The starting design was an antibody Fv, with a heavy chain (HC) and a light chain (LC), modelled against a DUF5666 domain-containing protein. All structures and binding effects described here were computed rather than measured, and may be mistaken.

Target: MIIKKAELKSFNATNYTATVRLADGYKVYLEDVAVARNVASAEMAAGRKVTVIFFDENNPKEAVVTAVYT

Starting design: VH: EVQLVESGGGLVQPGGSLRLSCAASGFTFDRYFIHWVRQAPGKGLEWVASIFPYFDDTSYADSVKGRFTISADTSKNTAYLQMNSLRAEDTAVYYCARGSDPIISGLELIPNVTEYWGQGTLVTVSS VL: DIQMTQSPSSLSASVGDRVTITCRASQSIDGYAAWYQQKPGKAPKLLIYSDDNLASGVPSRFSGSRSGTDFTLTISSLQPEDFATYYCQQDYFDSWTFGQGTKVEIK

Numbering runs sequentially along each chain, and residues without an HC or LC label belong to the target. CDR-H3 lay along the target loop from Y26 to E31, where HC P102 and HC I104 made backbone hydrogen bonds. HC F33, HC F52 and HC F55 gathered around Y29. HC D57 formed salt bridges with K9 and R21, and LC D94 with R21. Each mutant was made from, and compared with, the best design so far, called the template.

Once HC F55W + HC I103P + LC S95T was introduced, the binder was predicted to grip more loosely than the template. In CDR-H2, HC W55 kept the phenylalanine's contacts with K9 and Y29 but missed T19. HC P103 gave up packing on E31 and made a backbone bond to Y29, while HC P102 lost its own. LC T95, like the serine, only grazed K27. The extra proline may have shifted CDR-H3, and the mutant was discarded.

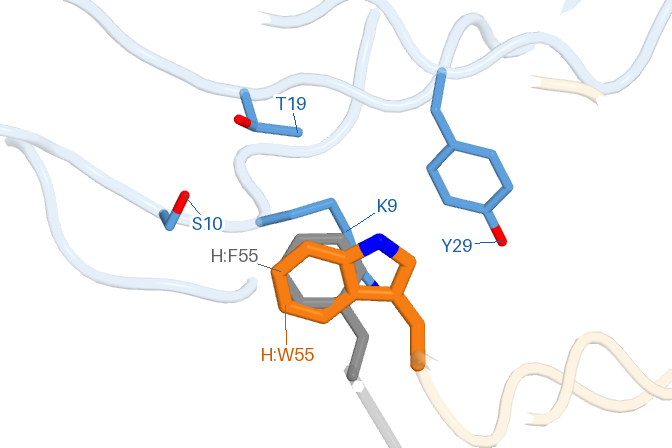
HC F55W beside K9, T19 and Y29, with the old side chain gray, the new one orange and target residues blue. Throughout, dashed lines are the polar contacts of just the one model drawn; a bond that most other predictions lack is treated as absent in the text.

In silico, HC L107I + HC E108W + HC L109I raised affinity, and this CDR-H3 mutant became the template. HC E108 had made no lasting contact, whereas the tryptophan packed against L22, F54, N58 and P60 and hydrogen-bonded to the backbone of E57. A large ring probably suited this partly hydrophobic patch better than a carboxylate. HC I107 only brushed P60 and HC I109 stayed clear, so the tryptophan was the likeliest contributor, although it was not tested alone.

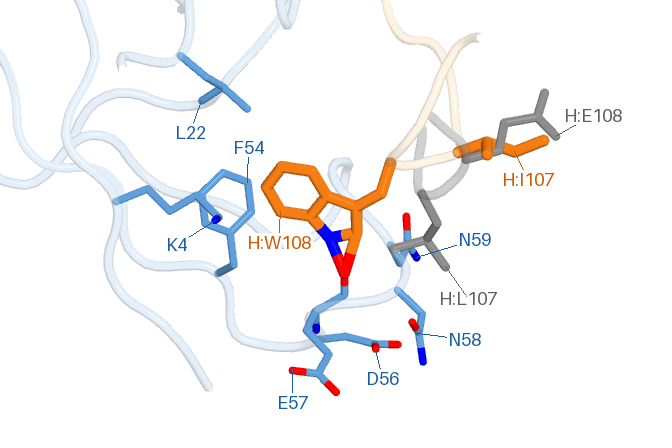
HC E108W + HC L107I near L22, F54, E57 and N58, with the old binder laid onto the new pose.

When HC F52I + HC I110F was made, predicted binding went down. HC I52 still packed on Y29, and HC F110 reached Y26, where the isoleucine had had no steady partner. These contacts did not explain the decline, and the template was retained.

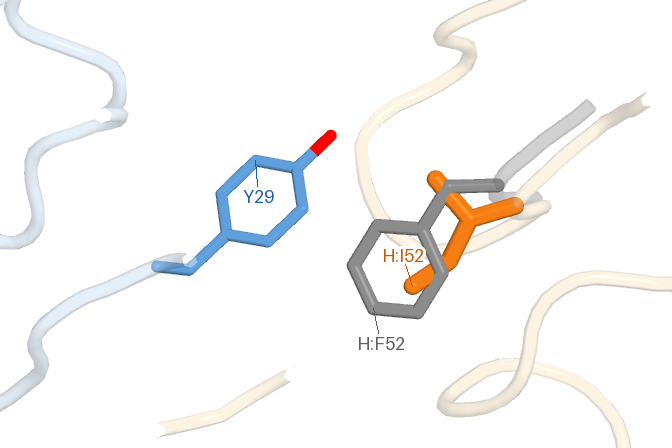
HC F52I beside Y29.

Next came HC Y54R + HC I110F, which helped predicted binding and was carried forward. HC F110 now packed on both Y26 and V28, plausibly because its ring reached farther than isoleucine. Neither tyrosine nor arginine at HC 54, in CDR-H2, held a steady contact. HC S59 lost a hydrogen bond to K27, and LC F93 left A23. Since HC I110F had also appeared in the preceding, weaker mutant, neither mutation could take sole credit.

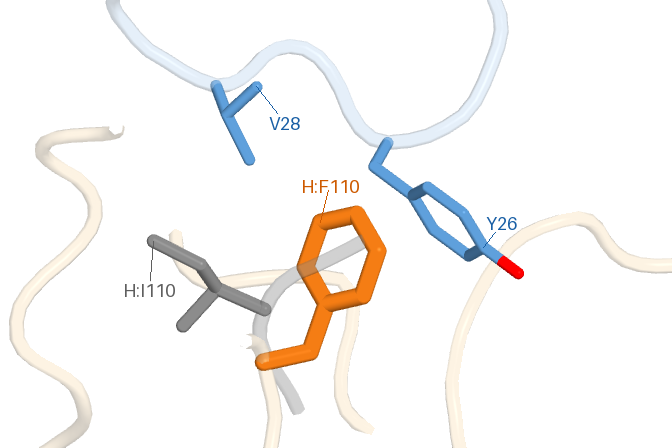
HC I110F beside Y26 and V28.

With HC P102I + LC W96L, the modelled complex seemed far more loosely bound. HC I102 preserved the backbone bond to Y29 and added packing on K27, which LC L96 in CDR-L3 also grazed. However, HC I104 lost P60, HC S105 lost E31 and HC W108 lost L30, despite a new salt bridge from HC R54 to E31. The proline or the tryptophan may have braced the binding loops, and both were kept.

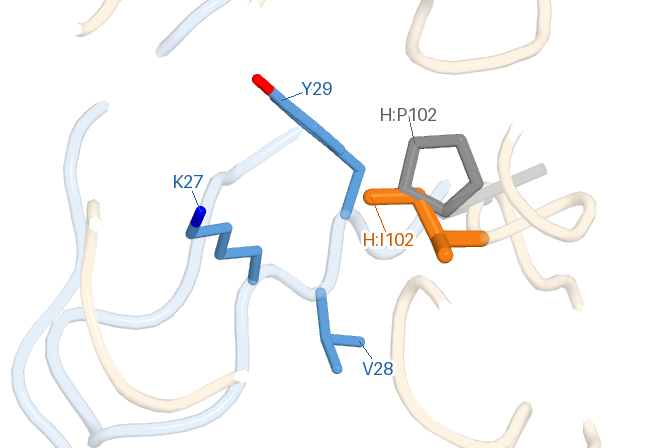
HC P102I beside K27, V28 and Y29.

Once HC T114L was in place, the computed grip was looser than the template's. Neither side chain at this position, late in CDR-H3, engaged the target. Yet HC I104 lost its backbone bond to E31 and HC S105 its packing there, suggesting an indirect effect on loop shape. The threonine stayed.

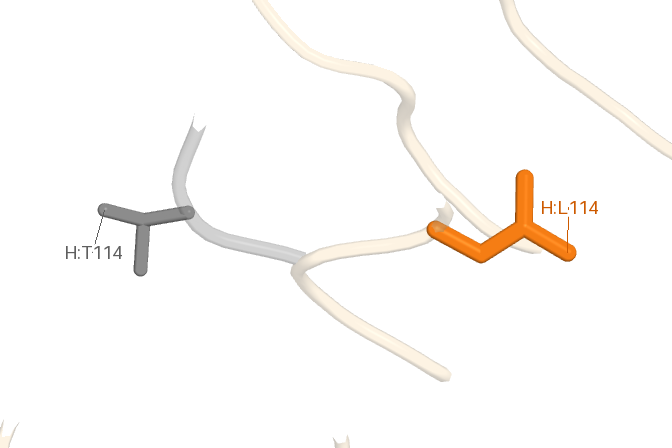
HC T114L, with the old binder laid onto the new pose and no target residue near enough to draw.

In silico, HC P102L + LC Y32L lowered affinity and was set aside. HC L102 kept the backbone bond to Y29 but not the proline's packing, while LC L32 in CDR-L1 still met Y26. Farther along CDR-H3, HC W108 lost L22, L30 and F54. Again, a mutant lacking the proline had disturbed contacts several residues away.

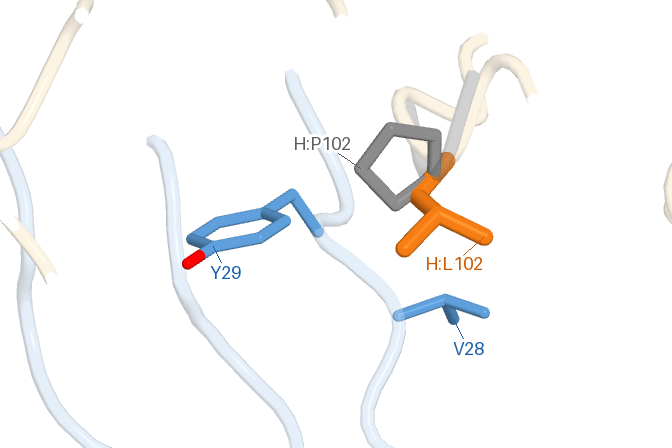
HC P102L beside V28 and Y29.

When HC P102I + HC I104Y + HC W108Y was made, predicted binding fell sharply. HC I102 had no steady contact. HC Y104 retained only P60, losing V28, L30 and the backbone bonds to Y29 and E31, and HC Y108 merely brushed P60. Salt bridges from HC R31 and HC R54 to E31 apparently could not replace so much close packing, and the template stood.

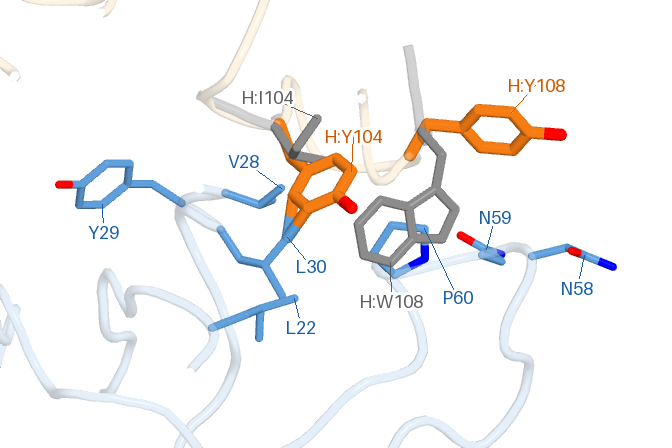
HC W108Y + HC I104Y near L22, V28, Y29, L30 and P60.

The next mutation, HC F55N, hurt predicted binding and was dropped. Phenylalanine had covered K9, T19 and Y29, but the small, polar asparagine only skimmed K9 and Y29. CDR-H3 also lost contacts with L30 and E31. This single mutation suggested that the site needed a nonpolar surface, although the larger tryptophan had brought no gain in its earlier combination.

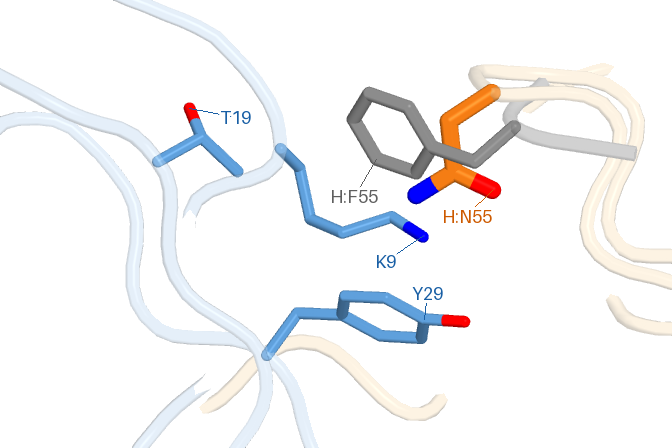
HC F55N beside K9, T19 and Y29.

With HC F52I + HC T58I + HC G106N, the modelled complex seemed about as tightly bound, so the template was unchanged. HC I52 maintained packing on Y29, HC I58 stayed off the target, and HC N106, like the glycine, only grazed the loop around P60. HC I104 and HC S105 lost contacts with E31, while HC R54 and HC F55 gained them, perhaps in compensation. An aromatic ring at HC 52 was thus not indispensable in this combination.

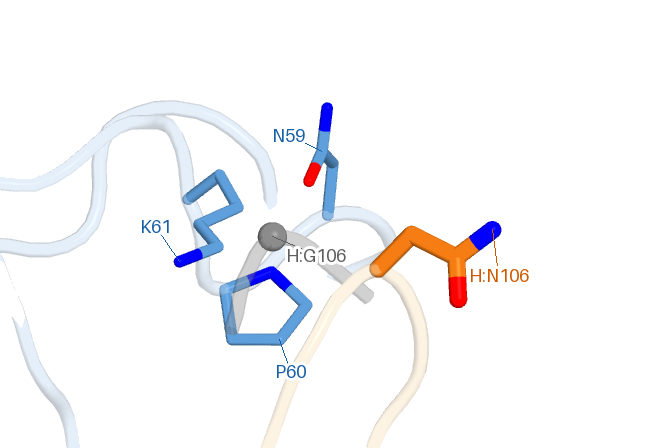
HC G106N beside N59, P60 and K61.

Once LC N53T was made, the binder was expected to grip more tightly, and this mutant became the template. Neither asparagine nor threonine at this CDR-L2 position had a lasting target contact, but HC P111 now packed on Y26. The mutation may have helped CDR-H3 settle against that tyrosine, though the contacts did not show how.

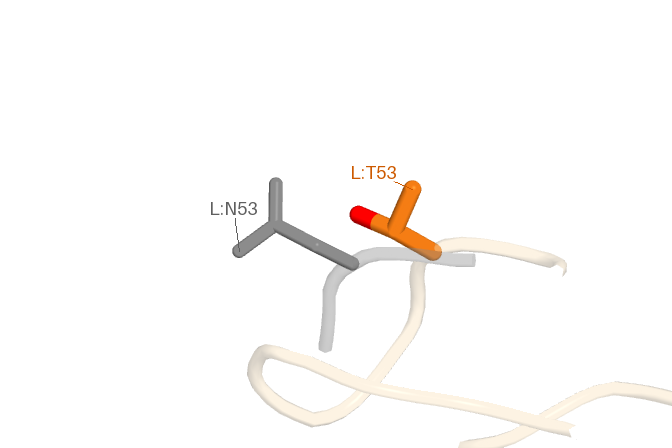
LC N53T, with no target residue near enough to draw.

In silico, HC I104T + HC P111A + LC D30Q lowered affinity greatly and was rejected. The smaller, more polar HC T104 lost packing on V28 and Y29 and the backbone bond to E31. HC A111 no longer reached Y26, and LC Q30 lacked the hydrogen bond that the aspartate position had made there. LC F93 also left Y26, so two parts of the interface had eroded together.

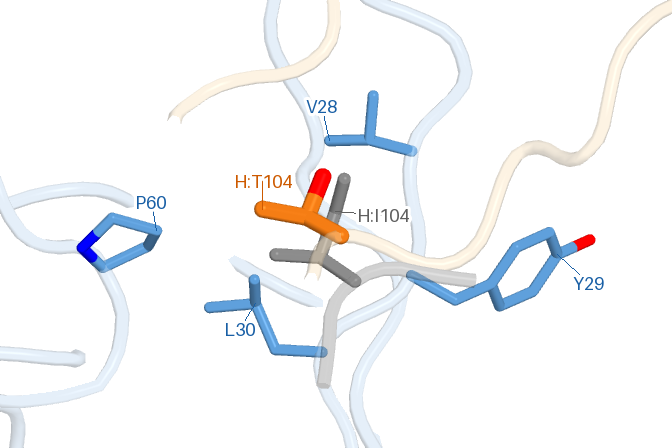
HC I104T beside V28, Y29, L30 and P60.

When HC D57L + HC S105T + HC G106L was made, predicted binding dropped steeply, and the mutant was abandoned. No reliable pose emerged, so its contacts could not be read. Leucine could not have supplied the salt bridges of HC D57 to K9 and R21 or its hydrogen bond to Y29. Added bulk in CDR-H3, near E31 and P60, may also have interfered.

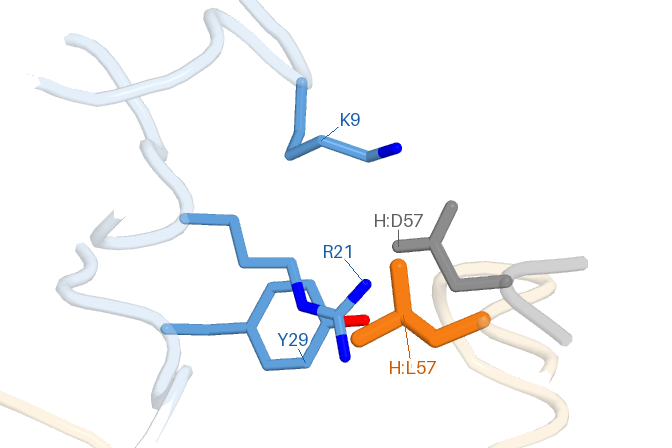
HC D57L near K9, R21 and Y29, with the mutant laid onto the template's pose.

Then came HC I107N + HC P111W + LC Y92L, which hurt predicted binding and was not kept. HC N107 brushed P60 much as isoleucine had. Both HC W111 and LC L92, in CDR-L3, lost the packing on Y26 that proline and tyrosine had provided, and CDR-H3 slipped from E31. Fit around Y26 seemed to matter more than hydrophobic bulk.

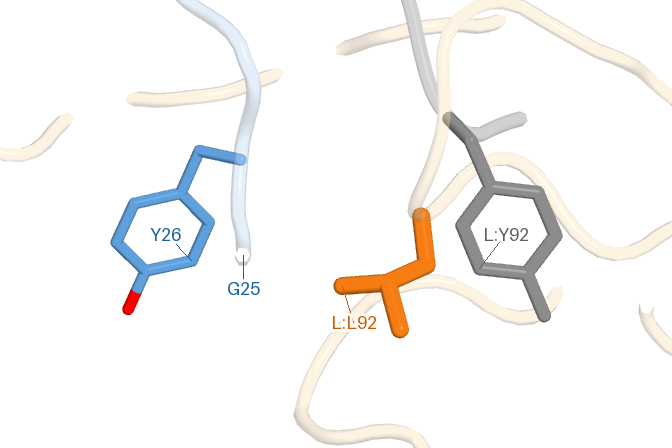
LC Y92L beside G25 and Y26.

With HC I104M + HC P111V + LC F93L, the modelled complex seemed much more loosely bound, and the template remained. The flexible HC M104 still touched V28, L30 and P60 but lost packing on Y29 and the backbone bond to E31. HC V111 left Y26, and LC L93 traded the phenylalanine's packing on Y26 and V28 for glancing contact with D24 and G25. Any of these losses could have contributed.

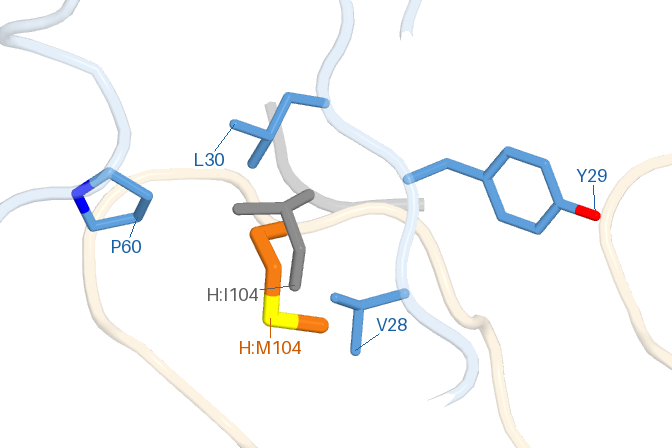
HC I104M beside V28, Y29, L30 and P60.

The best design therefore carried HC Y54R + HC L107I + HC E108W + HC L109I + HC I110F + LC N53T. It was predicted to bind far better than the starting design, with a confidently modelled interface.

Final design: VH: EVQLVESGGGLVQPGGSLRLSCAASGFTFDRYFIHWVRQAPGKGLEWVASIFPRFDDTSYADSVKGRFTISADTSKNTAYLQMNSLRAEDTAVYYCARGSDPIISGIWIFPNVTEYWGQGTLVTVSS VL: DIQMTQSPSSLSASVGDRVTITCRASQSIDGYAAWYQQKPGKAPKLLIYSDDTLASGVPSRFSGSRSGTDFTLTISSLQPEDFATYYCQQDYFDSWTFGQGTKVEIK

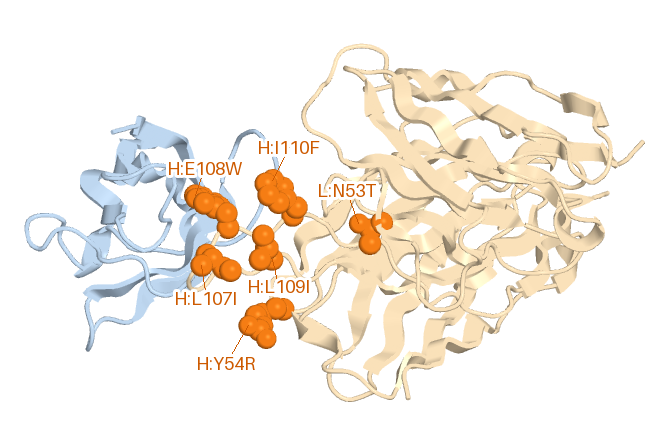
The final complex, with the target pale blue, the binder pale orange and side chains that differ from the start as orange spheres.

For this target, the predictions favored a CDR-H3 paired backbone to backbone with Y29 and E31, with proline at HC 102 and a branched, nonpolar isoleucine at HC 104. They favored tryptophan at HC 108 against L22, L30, F54 and P60, phenylalanine at HC 55 across K9, T19 and Y29, and aspartates at HC 57 and LC 94 facing the basic patch of K9 and R21. Y26 was best enclosed by the rings of HC F110, HC P111, LC Y92 and LC F93, with threonine at LC 53 apparently helping indirectly. Several of these preferences rested on combined mutations and remained inferences. The changes to avoid were replacing either of those prolines, exchanging the rings at HC 55, HC 108, LC 92 or LC 93 for smaller side chains, removing the charge at HC 57, and trading close packing for a salt bridge to E31, which never accompanied a predicted gain.